# Fitting a minibinder to a molybdopterin synthase sulfur carrier

The target is the sulfur carrier subunit of molybdopterin synthase from an unclassified member of the Acidobacteriota. Its binding site joins two regions: a loop and short helix bearing aromatic and charged side chains, and the C-terminal tail.

Target sequence: MAPVSQTVRVKVLFFGRLKDVLGHSEEFLDLADASTIEELFALYAARIPELAKYRSSVVASRNEEFASWDTPLRSGDEVAFLPPVSGG

The binder is a helical miniprotein of 92 residues, with this starting sequence: PSPAEIEKARMRERIAQGLEETMAEIRAIIEEGEDILSEEDIATAKEMLEDLGFAKEDVEAVRALEYWDYQLKEVAINVYKLRVKLEEAKAQ

All structures and effects on binding described here are inferred by computation, and none is measured.

In the starting model, the binder's second helix runs along target residues Phe15 to Asp20 and also reaches the tail. The following loop covers target Phe15, and the third helix meets target Leu82 to Val85. Each step makes one substitution in the parent sequence, meaning the best design so far, and is judged against that parent.

## The first helix, the loop and the aromatic contacts

What does Arg12Ile do in the binder's first helix?

It is expected to help, and Ile12 becomes part of the parent sequence. Neither arginine nor isoleucine keeps a contact with the target here, so the contacts do not explain the gain. An effect on the binder's own fold is one possibility.

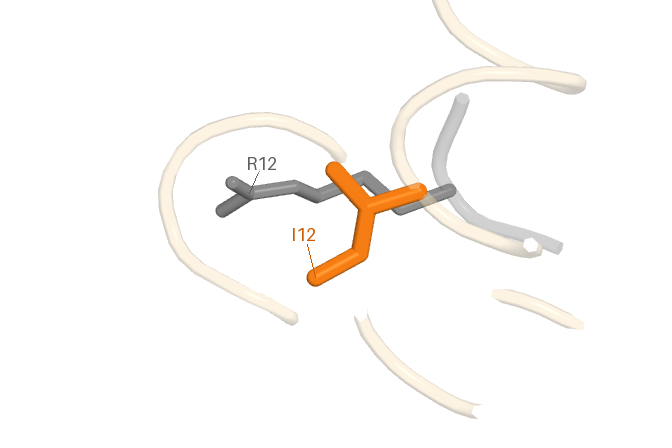
Arg12Ile is shown with the old side chain in gray and the new one in orange; target residues, blue in close-ups, are too distant to appear. The close-ups each come from a single predicted structure, whose polar contacts are dashed; the text counts only contacts that most of the models share.

How does the binder's loop respond to Ala64Val?

This substitution is expected to hurt badly, so alanine stays. Ala64 rests against target Phe15, whereas the valine variant cannot be placed on the target with confidence. Valine adds two methyl groups close to the backbone, and there may be too little room for them beside the aromatic ring.

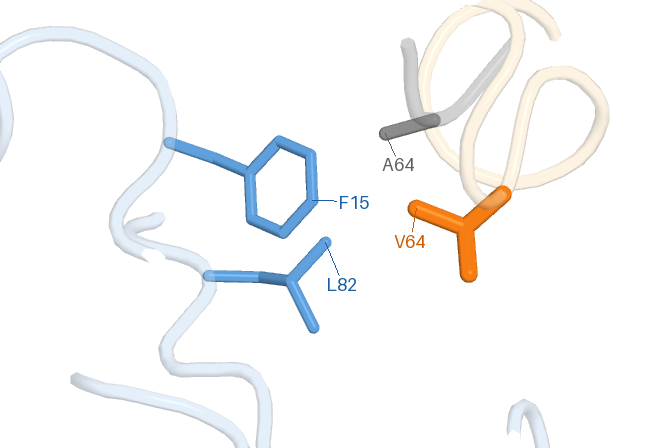
Ala64Val is laid onto the parent's pose, beside target Phe15 and Leu82.

What follows from Phe54Leu in the second helix?

Leucine is expected to hurt a great deal and is not kept. The binder's Phe54 lies across target Gly16, Arg17 and Asp20, while its backbone hydrogen-bonds to target Lys19. With leucine, no reliable arrangement of the complex emerges. Glycine leaves the target's backbone exposed, and a flat ring probably covers that surface better than a branched side chain does.

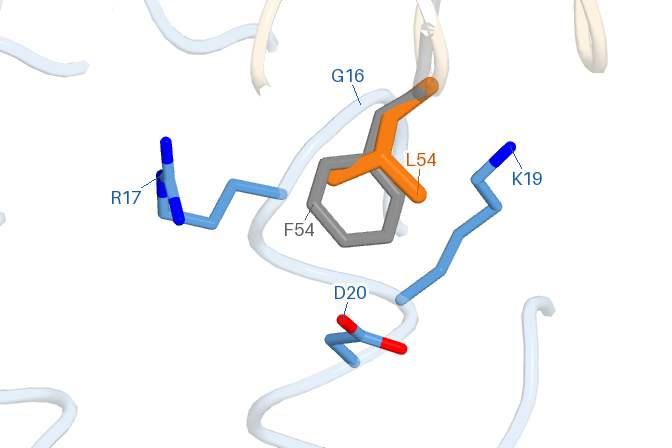
Phe54Leu appears with target Gly16, Arg17, Lys19 and Asp20.

What happens when Tyr67Phe removes a hydroxyl from the third helix?

The change is expected to hurt severely, and the parent retains tyrosine. Either ring sits against target Leu82 and Pro83, but only tyrosine also hydrogen-bonds to their backbone. Since the packing survives, the lost hydrogen bonding is the likely cause. The hydroxyl may fix the ring in place while satisfying backbone groups that the binder shields from water.

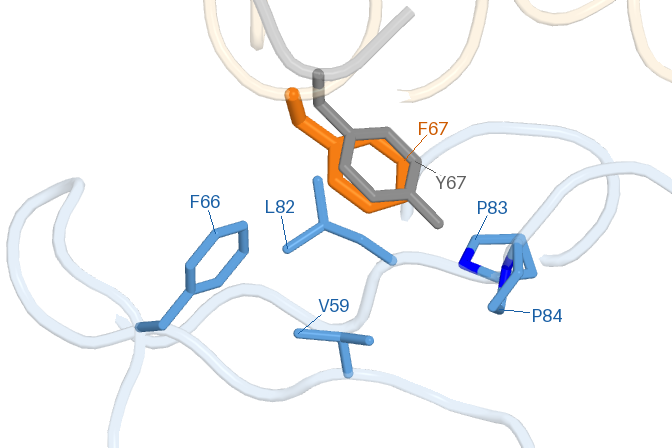
Tyr67Phe is shown among target residues including Phe66, Leu82, Pro83 and Pro84.

How does Ala28Arg fare in the first helix?

It is expected to hurt, though less severely, and Ala28 remains. Neither residue has a lasting contact with the target, so the interface offers no direct explanation. A long, charged side chain might suit this part of the binder's fold less well than alanine.

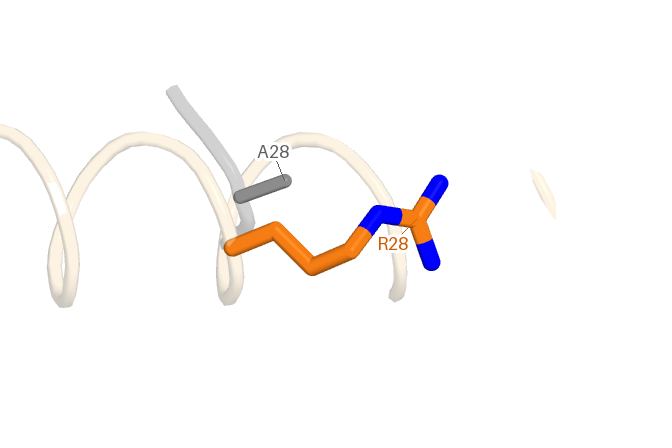
Ala28Arg is shown with no target residue near enough to draw.

What is the effect of Arg63Val in the loop?

This step is expected to hurt greatly and is set aside. The binder's Arg63 hydrogen-bonds to the backbone of target Phe14 and leans on target Phe15; with valine, the binder's position becomes uncertain. Arginine combines a long stem that can lie against a ring with a tip that donates hydrogen bonds. Valine has neither feature, which plausibly accounts for the loss.

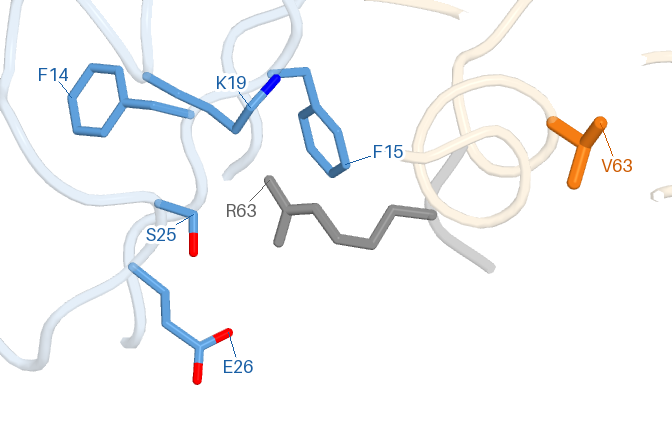
Arg63Val is overlaid on the parent's pose near target Phe14, Phe15, Lys19, Ser25 and Glu26.

## The second helix, facing target Arg17 and Lys19

What comes of shortening an acidic side chain with Glu57Asp?

Although the charge is unchanged, the substitution is expected to hurt sharply, so glutamate is retained. In the parent, binder Glu57 forms a salt bridge with target Lys19. The aspartate variant yields no dependable model of the complex. Being one methylene shorter, aspartate may be unable to bring its carboxylate to the lysine at a suitable distance and angle.

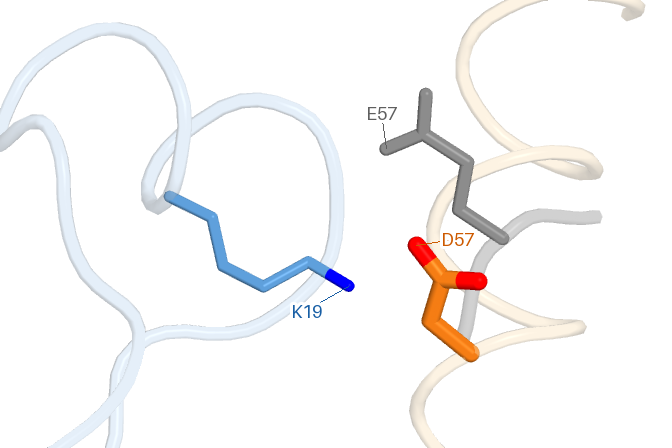
Glu57Asp is shown next to target Lys19.

How does the charge reversal Glu50Lys affect the design?

Lysine here is expected to hurt considerably, and the parent is unchanged. Binder Glu50 makes a salt bridge with target Arg17, and after the substitution no convincing placement is found. The likely reason is electrostatic, since a positive side chain would face the positive arginine where an acid otherwise attracts it.

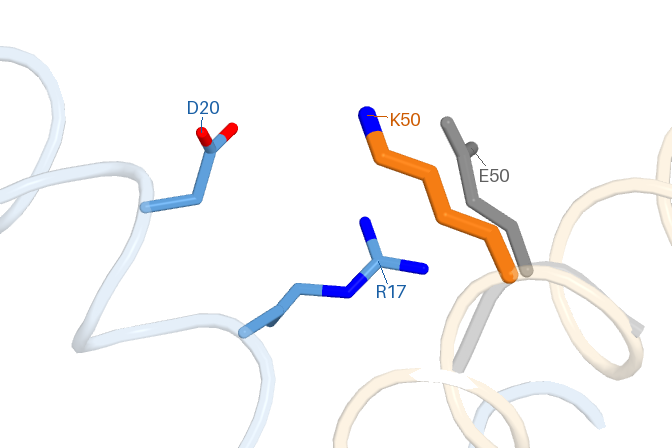
Glu50Lys appears alongside target Arg17 and Asp20.

What about Glu47Trp, one turn earlier in the same helix?

It is expected to hurt heavily and is not carried forward. In the parent sequence, Glu47 touches target Ser86 and hydrogen-bonds to it. Tryptophan leaves the binding geometry unresolved. Its large ring cannot accept hydrogen bonds as a carboxylate does and might also crowd the tail, but this step alone cannot separate those effects.

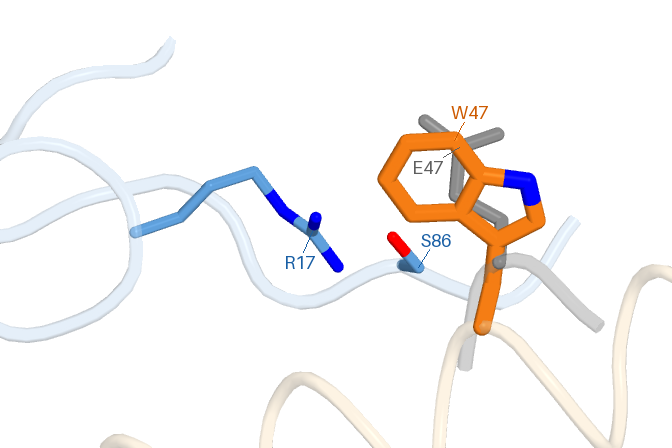
Glu47Trp is drawn with target Arg17 and Ser86.

What happens when Phe54Glu puts an acid near the target's basic residues?

The exchange is expected to hurt badly, so Phe54 stays. The ring's contacts with target Gly16, Arg17 and Asp20 give way to a complex that cannot be modelled reliably. Target Arg17 and Lys19 could attract an acid, but target Asp20 could repel it. Taken with the leucine result, the simpler inference is that this position needs a broad aromatic face.

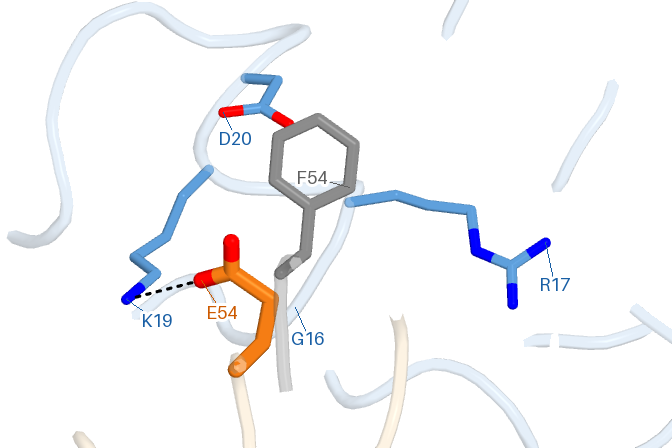
Phe54Glu is seen against target Gly16, Arg17, Lys19 and Asp20.

How does Glu47Gln, an amide in place of an acid, compare with the parent?

Glutamine is expected to hurt by a wide margin, and glutamate is kept. Where binder Glu47 engages target Ser86, the variant has no trustworthy position on the target. Glutamine is about the size of glutamate, so bulk cannot explain both substitutions at this position. Both remove the negative charge, which may strengthen the bond to the serine or complement nearby target Arg17.

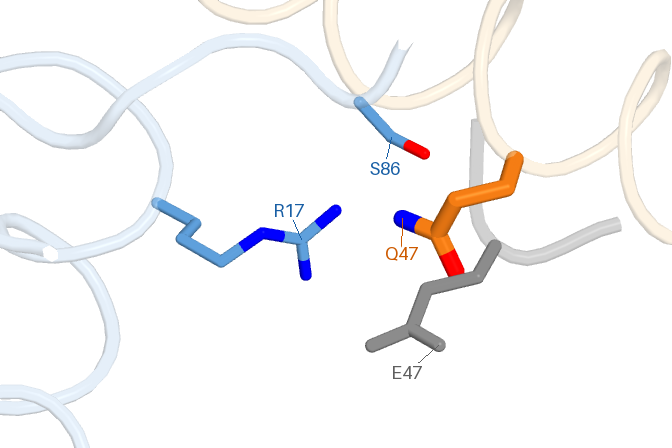
Glu47Gln is shown near target Arg17 and Ser86.

## The loop and the second helix's aspartates

What does Val62Gly do in the binder's loop?

Glycine is expected to help, and it joins Ile12 in the parent sequence. Position 62 makes no persistent target contact before or after, and elsewhere binder Met48 loses its contact with target Gly87. These contacts do not account for the improvement. Glycine permits backbone angles that valine disfavors, so it may let the loop settle with less strain.

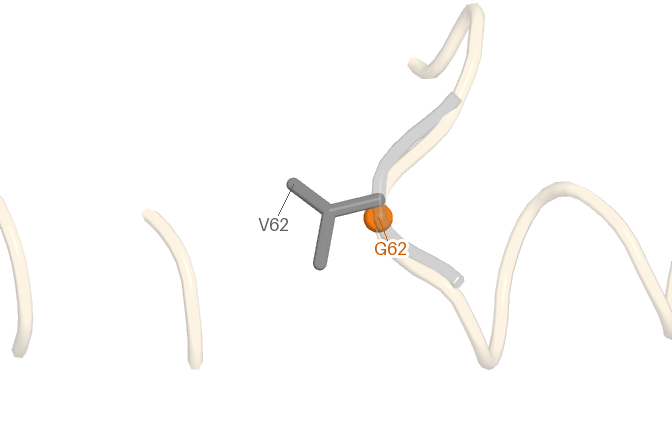
Val62Gly is shown without target residues, none being close enough to draw.

What results from making the second helix more hydrophobic with Asp51Ile?

This is expected to hurt severely, and aspartate remains. Binder Asp51 forms a salt bridge with target Arg17, rests against Val85, and hydrogen-bonds to the backbone and side chain of Ser86. The isoleucine variant has no well-defined binding arrangement. Aspartate appears to tie the two regions of the site together through polar interactions that a hydrocarbon cannot supply.

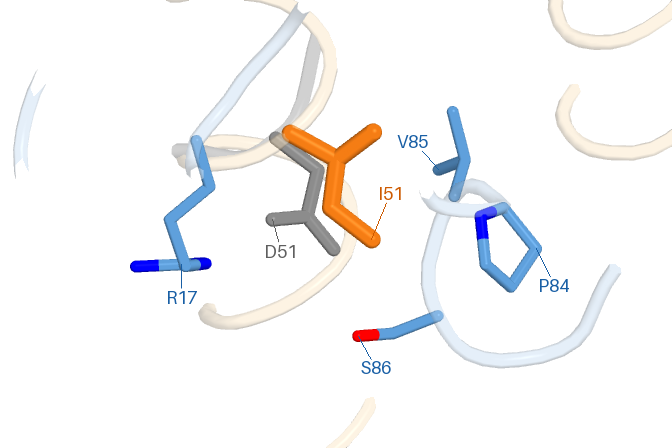
Asp51Ile is laid onto the parent's pose with target Arg17, Pro84, Val85 and Ser86.

How does the design respond to Asp58Asn?

Asparagine is expected to hurt greatly and is not adopted. Binder Asp58 sits against target Phe15 and Lys19, hydrogen-bonds to the backbone of Gly16, and forms a salt bridge with Lys19. With asparagine, the prediction does not settle on a credible complex. The amide has nearly the same shape but forms no salt bridge and accepts hydrogen bonds more weakly, which suggests that the charge matters.

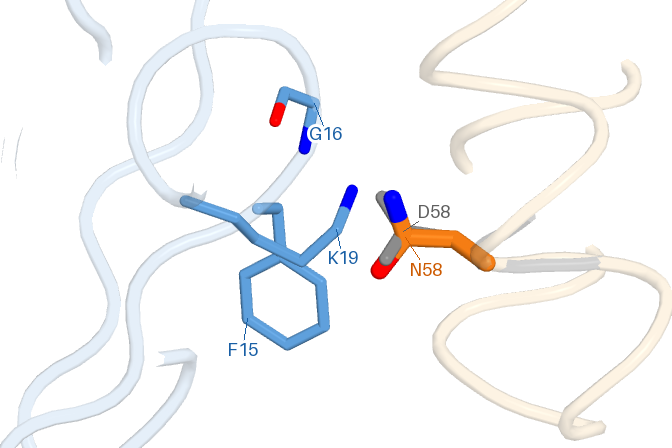
Asp58Asn is superimposed on the parent's pose beside target Phe15, Gly16 and Lys19.

## The surfaces at target Val85 and Gly16

What is the effect of Val75Phe in the third helix?

It is expected to hurt a great deal, so the parent is unchanged. Both side chains contact target Val85, but the surrounding interface shifts. Binder Met48 and Asn78 gain contact with target Gly87, and binder Gln71 with target Val85. Meanwhile, binder Asp51 loses its hydrogen bond to the backbone of target Ser86, and binder Leu52 and Tyr67 stop packing against target Val85 and Pro83, respectively. The larger ring seems to displace the tail, at a cost the new contacts do not repay.

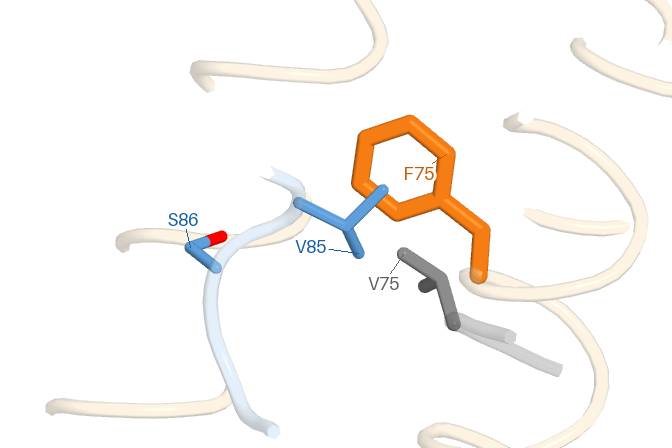
Val75Phe is drawn with target Val85 and Ser86.

How does Phe54Ile fare in the second helix?

Isoleucine is expected to hurt sharply, and phenylalanine is retained. The parent's ring covers target Gly16, Arg17 and Asp20, while the variant cannot be positioned with any certainty. Leucine, glutamate and isoleucine all fall far short here, suggesting that hydrophobicity alone is insufficient and that the ring's size and flatness count.

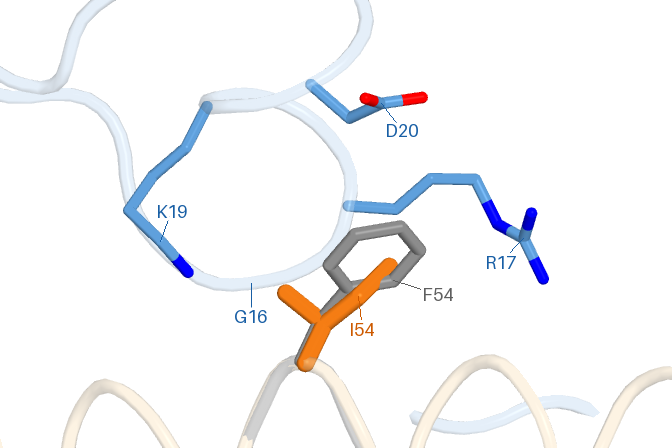
Phe54Ile is overlaid on the parent's pose with target Gly16, Arg17, Lys19 and Asp20.

What happens when Val75Ala trims a side chain in the third helix?

This step is expected to help, and Ala75 is carried forward. Valine presses against target Val85, whereas alanine only grazes it. Together with the phenylalanine result, this suggests that the tail needs room here. Target Val85 still lies against binder Asp51, Leu52 and Trp68, so it remains well supported.

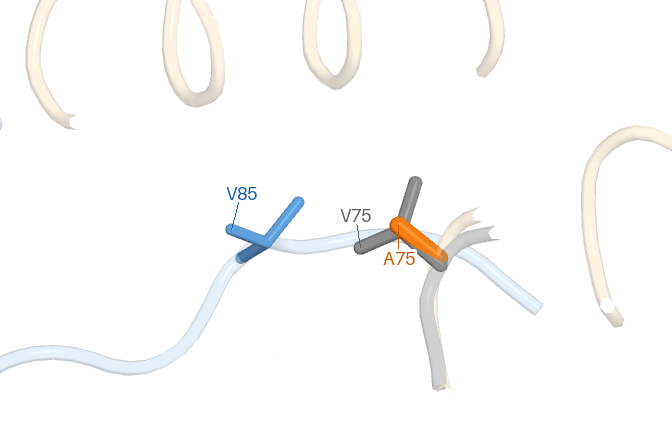
Val75Ala is shown beside target Val85.

## The interface as a whole

The best design of the series combines Arg12Ile, Val62Gly and Val75Ala, which together are expected to help greatly relative to the start. Its interface is predicted with confidence.

Final sequence: PSPAEIEKARMIERIAQGLEETMAEIRAIIEEGEDILSEEDIATAKEMLEDLGFAKEDVEAGRALEYWDYQLKEAAINVYKLRVKLEEAKAQ

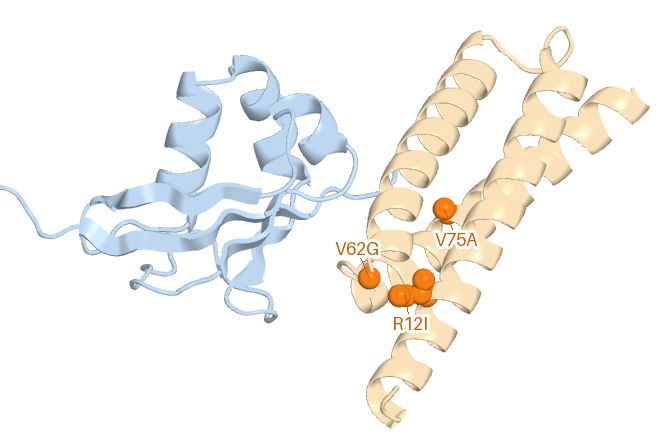
The whole final complex has the target in pale blue and the binder in pale orange, with side chains that differ from the start as orange spheres.

What does this target want from a binder?

The predictions favor a row of acids along the binder's second helix: Glu50 and Asp51 for target Arg17, Glu57 and Asp58 for target Lys19, and Glu47 and Asp51 for target Ser86. They also favor a flat ring at binder position 54 over target Gly16, and a tyrosine at 67 whose hydroxyl reaches the backbone of target Leu82 and Pro83. Around target Phe15, the preferred binder residues are a long arginine at 63 and a small alanine at 64. Binder Met48, Leu52, Trp68 and Gln71 complete the modelled contacts with the tail, though no step tests them.

Alanine is favored at binder position 75, as are isoleucine at 12 and glycine at 62, away from direct contact. The predictions weigh against neutralizing, reversing or shortening the acids, replacing the ring at 54, removing the hydrogen-bonding groups at 63 or 67, and adding bulk at 64 or 75.